Researcher: The target is an acyl carrier protein from Streptomyces: MTSSAAPLTTTEGIQTWLRARVSHYVNIPVEQIRIDVRLTDYGMDSLAALTFSGEIEDEYGIEVPATMAWDHPTIVAISVLLRRRIDDAATAS

The starting binder is an antibody Fv: VH: QVHLEESGGGLVKPGGSLRLSCVASGFTFSVNIMSWIRQAPGKGLEWLSYINGDGSKTSNADSMKGRFTISRDNARSSLYLQVHSLRVEDTAVYYCARSSYDYEHKANFLKHWGQGTLVTVSS VL: QSALTQPPSASGTPGQRVTISCSGSSSNIGGNVVHWYQQLPGTAPKLLIYSNNNRPSGVPDRFSGSRSGTSASLAISGLRSEDEADYYCAAFDSSVGLGVFGTGTKVTVL

A model of the two together, with the target as the first chain:
Amino acid sequence: MTSSAAPLTTTEGIQTWLRARVSHYVNIPVEQIRIDVRLTDYGMDSLAALTFSGEIEDEYGIEVPATMAWDHPTIVAISVLLRRRIDDAATAS
Amino acid sequence: QVHLEESGGGLVKPGGSLRLSCVASGFTFSVNIMSWIRQAPGKGLEWLSYINGDGSKTSNADSMKGRFTISRDNARSSLYLQVHSLRVEDTAVYYCARSSYDYEHKANFLKHWGQGTLVTVSS
Amino acid sequence: QSALTQPPSASGTPGQRVTISCSGSSSNIGGNVVHWYQQLPGTAPKLLIYSNNNRPSGVPDRFSGSRSGTSASLAISGLRSEDEADYYCAAFDSSVGLGVFGTGTKVTVL
């Protein structure tokens, strides 16, 4: 999470949290992290991408595919995936 | 760094009441299904109840039968089990557990568990 | 009875393969995926296998699971002394609207 009380279930909350985590892994100030830029264009490597995926799983309590960062290579794409899975989890048994 | 910490167990006489608590940290508490599970000494696991992320839906085992109430306070990242009219057979370790969601199979499973808190019901 | 049925015990020597059955009904295993939990002596349960055959991070590949019909099975290949624990299957049961656990199997390493 962004270490703030931002609503993490909204698309904006998810994107804010994702930007903060990407900023950490690529060592670029969060203000310079755009949601529509490929993570690899910021220099995110395979190990960082797998670690990032594990953080998402632990933070949101959803299992994501091992290929997530490759199949959904931008923060906006990842946030769409996460939003759908969070909603689906809320209605599943 | 997901962590769940139960508290509120102890020794109580039959007919008594306790409020069990589970404080959660390291994750977005408000989006996850949370559960209470108990285990009587030398016995297996019993799933007592779950509550969804916003608290709008609960499901309870027949063994709870109006004596136990699950609730949550998302502002405090806390899960509760209010237990009333306790009987000797309610003696158990009570566990808090956090679900994770498998999208492929559309199923929730208990990924993280607390250490448990012991409730002993004895005269 | 809302529990899934497991043998009360299983044993093997180090290096052997041990299997644990889990028997349910159409309302639980027959329609829902199965999860497995390991409980080492004196500790809380921990997730071992989810959704029939998926290992979470940190679980060795010598643990495997399967589901067929209304039954499931956990296999431990290359048995080690640290595998001595209680093992529980679990599945959602649509008739009660809640997850149910198996009766538990104590694995002993000889």
């Amino acid at each position: 999470m962004t270490s703030s009380a931002a609503p993490l279930t909204t698309t904006e909350g998810i994107q804010t949290w994702l930007r903060a985590r990407v900023s950490h892994y690529v060592n670029i100030p969060v203000e310079q992290i755009r949601i529509d830029v490929r993570l690899t264009d910021y220099g995110m490597d395979s190990l960082a991408a797998l670690t990032f995926s594990g953080e998402i799983e632990d933070e949101y309590g959803i299992e994501v595919p091992a290929t997530m960062a490759w199949d959904h290579p931008t923060i906006v794409a990842i946030s769409v995936l996460l939003r759908r899975r969070i909603d689906d989890a809320a209605t599943a048994s | 760094q997901v962590h769940l910490e139960e508290s509120g167990g102890g020794l109580v006489k039959p007919g008594g009441s306790l409020r069990l608590s589970c404080v959660a940290s390291g994750f977005t508490f408000s989006v996850n299904i949370m559960s209470w599970i108990r285990q009587a000494p030398g016995k297996g696991l019993e799933w007592l109840s779950y509550i969804n992320g916003d608290g709008s839906k609960t499901s309870n085992a027949d063994s709870m039968k109006g004596r136990f109430t699950i609730s949550r306070d998302n502002a405090r990242s806390s899960l509760y089990l209010q237990v009333h009219s306790l009987r000797v057979e309610d003696t158990a370790v009570y566990y808090c557990a956090r679900s994770s969601y498998d999208y492929e199979h559309k199923a929730n499973f208990l990924k993280h568990w607390g250490q448990g808190t012991l409730v002993t019901v004895s005269s | 009875q809302s529990a899934l049925t497991q043998p009360p015990s299983a044993s093997g020597t180090p290096g052997q393969r041990v299997t644990i059955s889990c028997s349910g009904s159409s309302s639980n295993i027959g329609g829902n995926v199965v999860h497995w939990y390991q409980q080492l002596p004196g500790t809380a349960p921990k997730l071992l296998i989810y959704s029939n055959n998926n290992r979470p991070s940190g679980v060795p590949d010598r643990f495997s699971g399967s589901r067929s019909g209304t039954s499931a099975s956990l296999a431990i290949s290359g048995l080690r002394s640290e595998d001595e624990a209680d093992y529980y299957c679990a599945a959602f049961d649509s008739s009660v609207g809640l997850g149910v656990f198996g009766t538990g199997t104590k694995v002993t390493v000889l």

Where does it sit?

Modeller: On an acidic patch spanning target Glu57 to Glu63 and Arg85 to Ser93, plus Leu8 and Thr9. Numbering is sequential along each chain, not by an antibody scheme. All structures and binding outcomes here are predicted rather than measured.

Researcher: The first step puts leucine in place of heavy-chain Val31, which rests against target Thr9, Tyr60 and Ile86, and aspartate in place of heavy-chain Asn108, which grazes target Ala89, Ala92 and Ser93. Is this variant worse at binding?

Modeller: Yes, it is predicted to be worse. No reliable pose emerges, and neither mutation can be blamed alone.

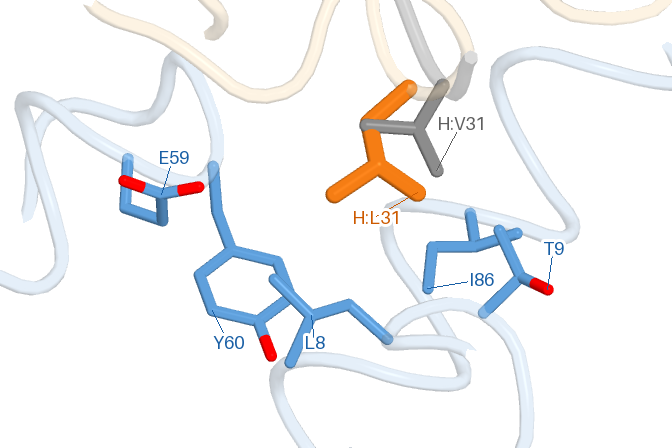
Leucine in place of heavy-chain Val31 near target Thr9, Tyr60 and Ile86, with the old side chain gray, the new orange and the target blue. These views use one predicted model apiece and draw its polar contacts as dashes; a bond that most other predictions lack is treated as absent in the text.

Researcher: Next, glutamine replaces heavy-chain Tyr101 and arginine replaces heavy-chain Asp102, which has no stable contact. The tyrosine pairs backbones with target Gly61 and Glu63, lies against Ile62, Asp88, Ala89 and Ala92, and hydrogen-bonds to Asp88. Does complementarity improve?

Modeller: No, predicted binding worsens greatly, with no dependable placement. Losing a ring that spans both stretches of the site is a plausible cause, though the arginine may contribute.

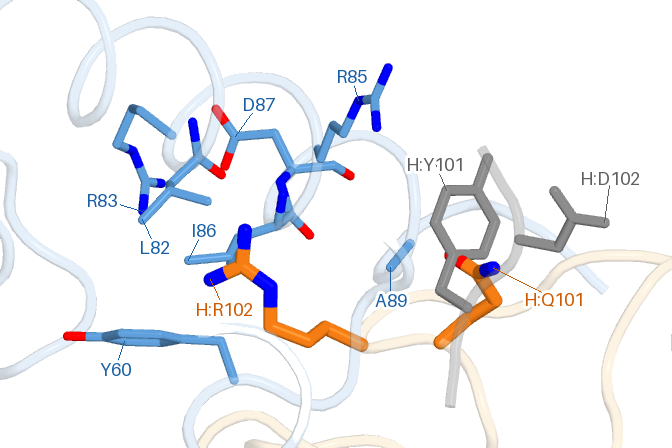
Heavy-chain Gln101 and Arg102, overlaid on the earlier pose, with target Tyr60, Arg85, Ile86 and Ala89.

Researcher: Heavy-chain Ile33 only brushes target Ala89 and Ala92. Does proline in its place reduce binding?

Modeller: Yes, sharply in the prediction, and the pose is uncertain. Proline restricts the backbone and removes its amide hydrogen, so it may distort this loop.

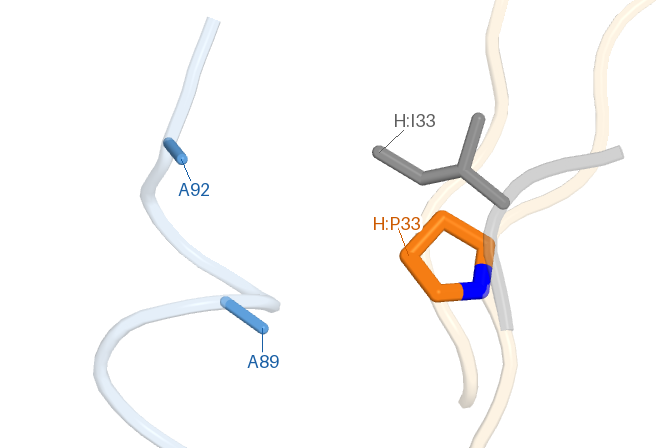
Proline in place of heavy-chain Ile33, near target Ala89 and Ala92.

Researcher: Light-chain Asn54 makes no lasting target contact. With glutamate in its place, is binding predicted to be stronger?

Modeller: Yes, it appears stronger, and this becomes the working design. The glutamate makes no lasting contact either, but heavy-chain Lys111 gains a salt bridge to target Glu57. The effect seems indirect, by a route the contacts don't reveal.

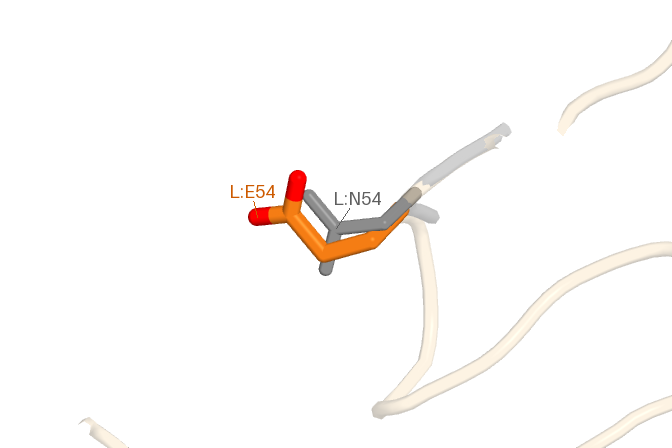
Glutamate in place of light-chain Asn54, with no target residue near enough to draw.

Researcher: Characterise the effect of arginine in place of light-chain Tyr50, a framework residue lying against target Glu63.

Modeller: Unfavourable: predicted binding suffers. Arginine adds a salt bridge to target Glu63, but heavy-chain Tyr101 loses target Ile62, and heavy-chain Lys111 switches from target Glu57 to Asp58. Those shifts may outweigh the new bridge.

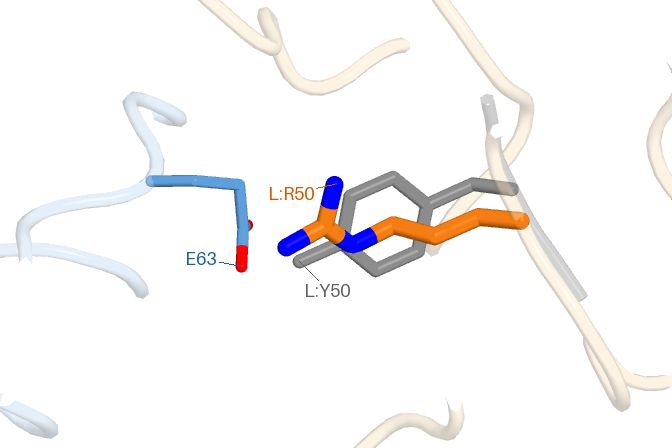
Arginine in place of light-chain Tyr50, beside target Glu63.

Researcher: Light-chain Phe92, in that chain's third loop, leans on target Ser93. Is tyrosine in its place worse than the working design?

Modeller: Yes, it is modelled as worse. Tyrosine only skims that serine, and bonds from heavy-chain Asn32 to target Tyr60 and heavy-chain Lys106 to target Asp88 disappear. The added hydroxyl may nudge the docking.

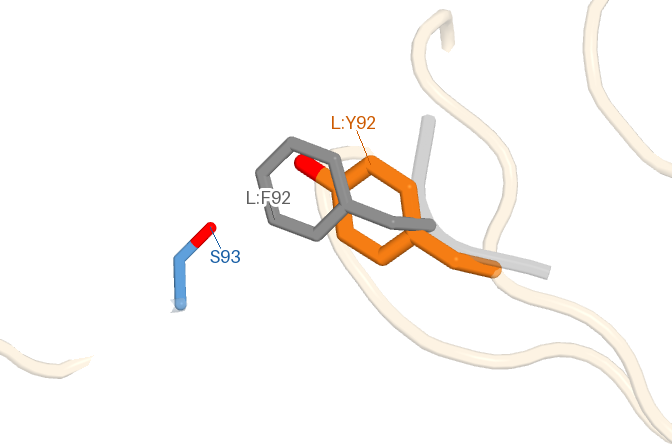
Tyrosine in place of light-chain Phe92, beside target Ser93.

Researcher: Now glutamate replaces heavy-chain Ile33, which brushes target Ala89, and alanine replaces heavy-chain Ser100, which hydrogen-bonds to target Glu63 and the Gly61 backbone. Does the fit improve?

Modeller: No, computed binding is much worse, without a trustworthy pose. Extra negative charge near an acidic surface, the missing hydroxyl, or both could be responsible.

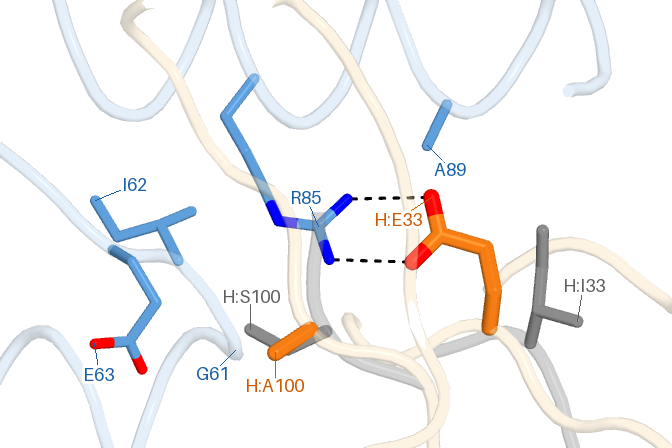
Heavy-chain Glu33 and Ala100, with target Gly61, Glu63 and Ala89.

Researcher: Heavy-chain Arg98 hydrogen-bonds to the backbone of target Asp58 and Glu59, while heavy-chain Tyr103 rests on target Arg85 and Asp88. Do methionine and phenylalanine in their respective places reduce binding?

Modeller: Yes, they are predicted to reduce it. Phenylalanine keeps the packing and adds target Ile62, but methionine merely grazes target Asp58 and Gly61. Its side chain cannot donate hydrogen bonds, a possible cause that this pair doesn't isolate.

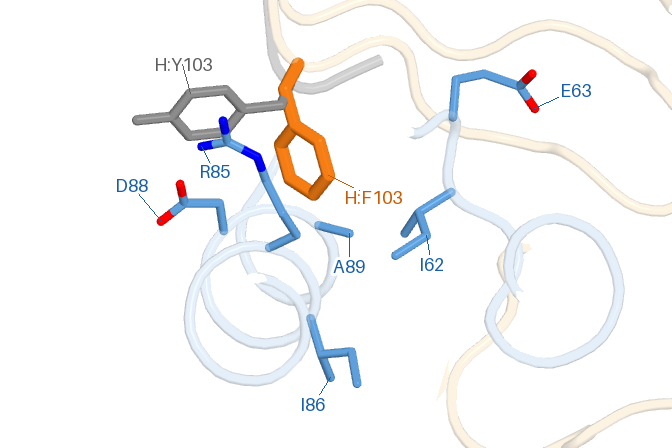
Phenylalanine in place of heavy-chain Tyr103, with target Ile62, Arg85 and Asp88.

Researcher: Take threonine in place of heavy-chain Ser100 and lysine in place of heavy-chain Tyr101, both of which bond to target Gly61 and Glu63. Is stronger binding predicted?

Modeller: No, it appears far weaker, and no convincing complex forms. Threonine's branch may crowd the target backbone, and lysine lacks the ring's broad packing face.

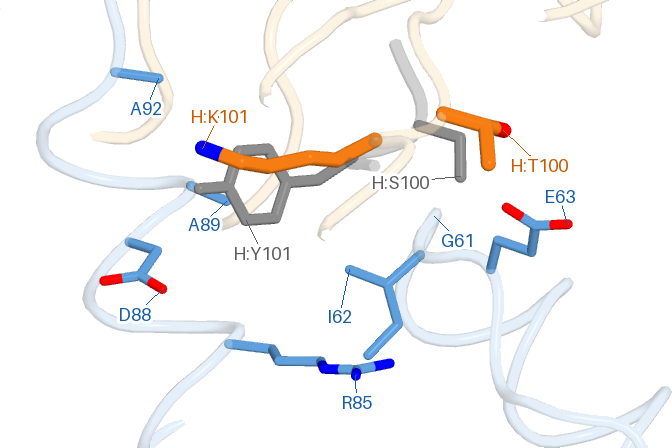
Heavy-chain Thr100 and Lys101, with target Gly61, Glu63 and Asp88.

Researcher: Heavy-chain Thr28 touches target Leu8 and Tyr60, and bonds to target Glu59 through backbone and side chain. Characterise the effect of glycine in its place.

Modeller: Unfavourable: modelled binding suffers. The backbone bonds survive, but the side-chain bond and packing go, and neighbouring contacts rearrange. Threonine probably helps seat the first heavy-chain loop.

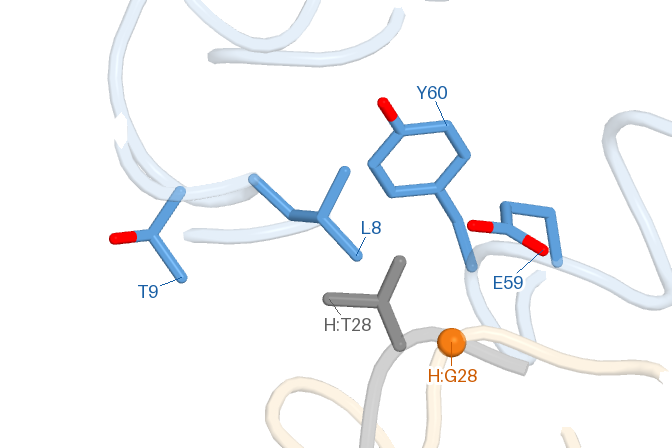
Glycine in place of heavy-chain Thr28, with target Leu8, Glu59 and Tyr60.

Researcher: Glutamate replaces heavy-chain Phe109, which lies against target Glu63, and histidine replaces heavy-chain Lys111, which forms salt bridges with target Glu57 and Glu63. Is this variant worse?

Modeller: Yes, far worse by prediction, with its placement unresolved. Glutamate likely repels these acids, and mostly neutral histidine is a poor substitute for lysine's charge. Either could matter.

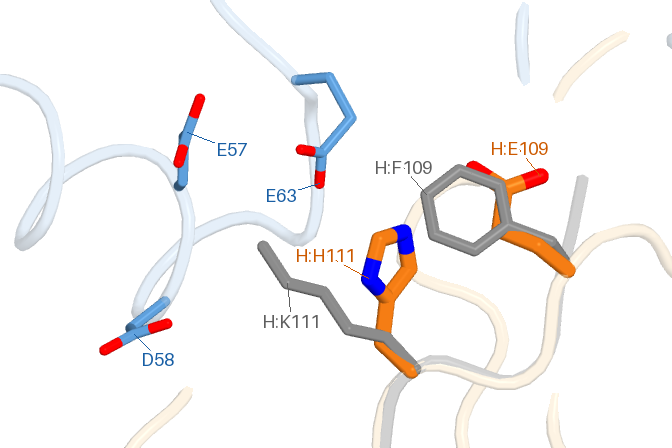
Heavy-chain Glu109 and His111, overlaid on the earlier pose, with target Glu57, Asp58 and Glu63.

Researcher: Asparagine replaces heavy-chain Ser100, the partner of target Gly61 and Glu63, and serine replaces heavy-chain Tyr103, which rests on target Arg85 and Asp88. Does complementarity improve?

Modeller: Yes, predicted binding improves, and both mutations join the working design. Asparagine keeps the bond to target Glu63 and bonds to the backbone of Glu57 instead of Gly61. Serine touches target Arg85 and hydrogen-bonds to Asp88, while heavy-chain Glu104 gains a salt bridge to that arginine. Longer polar reach at one position and less bulk at the other may both help.

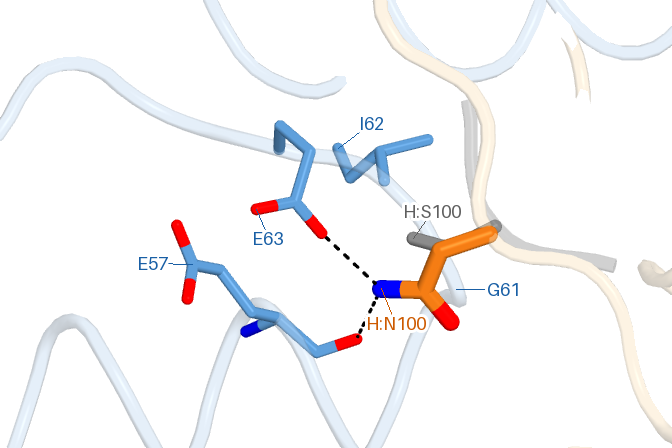
Asparagine in place of heavy-chain Ser100, with target Glu57, Gly61 and Glu63.

Researcher: Now arginine replaces that heavy-chain Asn100, and asparagine replaces heavy-chain Arg98, currently bonded to the target Asp58 backbone. Does this reduce binding?

Modeller: Yes, computed binding falls. The new arginine forms salt bridges with target Glu57, Asp58 and Glu63, but heavy-chain Asn98 holds no stable contact, and heavy-chain Lys111 loses target Glu57. The new bridges may compete with existing ones while a backbone anchor is lost.

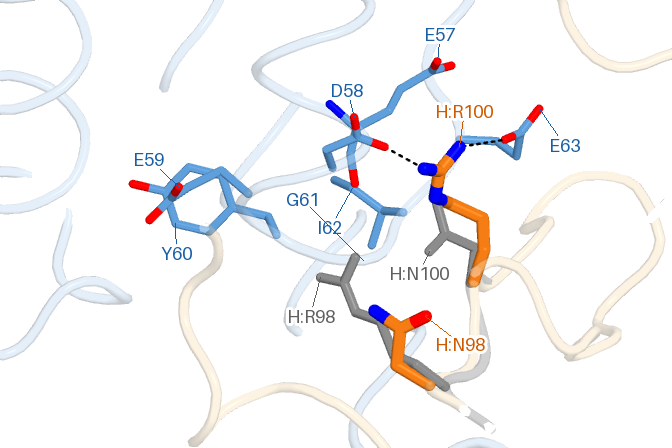
Heavy-chain Asn98 and Arg100, with target Glu57, Asp58 and Glu63.

Researcher: Consider glycine in place of heavy-chain Arg98, with that same backbone bond, and arginine in place of heavy-chain Tyr101, which covers target Asp88, Ala89 and Ala92. Is binding predicted to strengthen?

Modeller: No, it appears much weaker, with no credible pose. Removing two anchoring side chains together probably unseats the third heavy-chain loop.

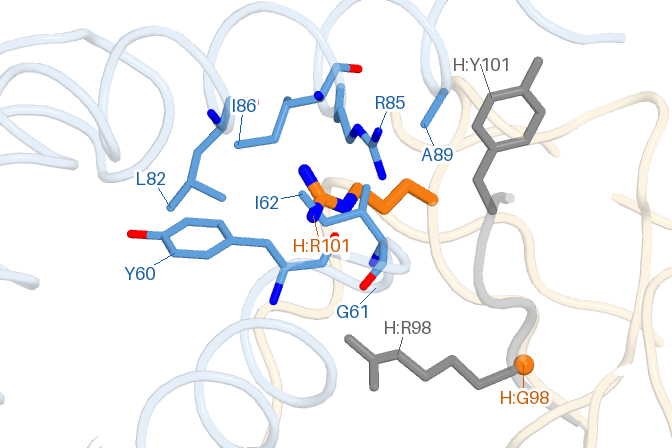
Heavy-chain Gly98 and Arg101, overlaid on the earlier pose, with target Tyr60, Ile62, Arg85 and Ala89.

Researcher: Glycine replaces heavy-chain Ser30, which has no persistent contact, and arginine replaces light-chain Tyr50, which now touches and hydrogen-bonds to target Glu63. Characterise the effect.

Modeller: Favourable: predicted binding improves, and both are kept. Arginine forms a salt bridge with target Glu63, while glycine makes no persistent contact. Heavy-chain Tyr101 regains its packing with target Ile62 and bond to Asp88, and heavy-chain Lys106 bridges to that aspartate, though heavy-chain Glu104 loses its bridge. This arginine alone was unfavourable earlier, so the glycine or the intervening mutations may make the difference.

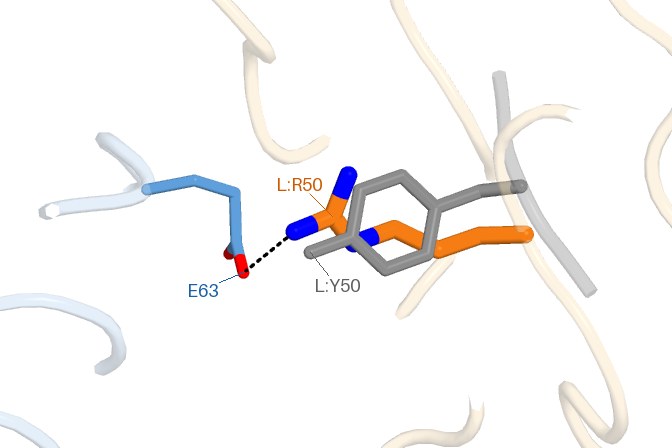
Arginine in place of light-chain Tyr50, next to target Glu63.

Researcher: Which design is best overall?

Modeller: The one with heavy-chain Gly30, Asn100 and Ser103 and light-chain Arg50 and Glu54, predicted to bind far better than the start: VH: QVHLEESGGGLVKPGGSLRLSCVASGFTFGVNIMSWIRQAPGKGLEWLSYINGDGSKTSNADSMKGRFTISRDNARSSLYLQVHSLRVEDTAVYYCARSNYDSEHKANFLKHWGQGTLVTVSS VL: QSALTQPPSASGTPGQRVTISCSGSSSNIGGNVVHWYQQLPGTAPKLLIRSNNERPSGVPDRFSGSRSGTSASLAISGLRSEDEADYYCAAFDSSVGLGVFGTGTKVTVL

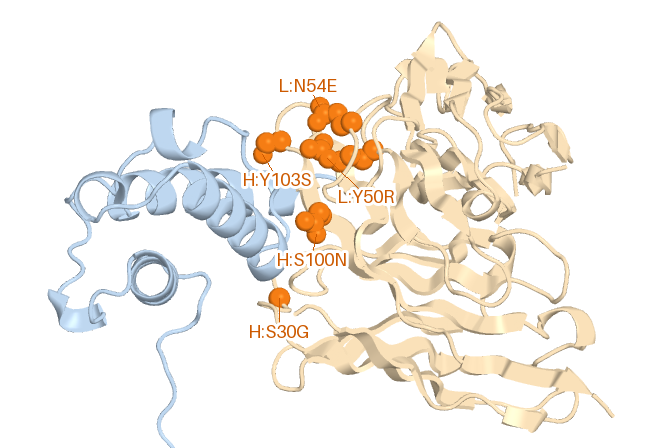
The whole final complex, target pale blue and binder pale orange, with side chains that differ from the start as orange spheres.

Researcher: What does this target want from a binder?

Modeller: The predictions favour an aromatic anchor surrounded by hydrogen-bond donors and well-placed positive charges. On the heavy chain, that means Tyr101 spanning the site, Thr28 holding target Glu59, Arg98 bonding to target backbone, and the neutral polar pair Asn100 and Ser103. Heavy-chain Lys111 and Lys106 meet the target's acids, while heavy-chain Phe109 and light-chain Phe92 supply packing.

They disfavour proline at heavy-chain 33, glycine at heavy-chain 28 and tyrosine at light-chain 92. Paired mutations also argue against replacing heavy-chain Arg98 or Tyr101, or adding acids at the interface. Extra salt bridges alone are not enough: positive charge seems to pay only when the surrounding packing and backbone bonds survive.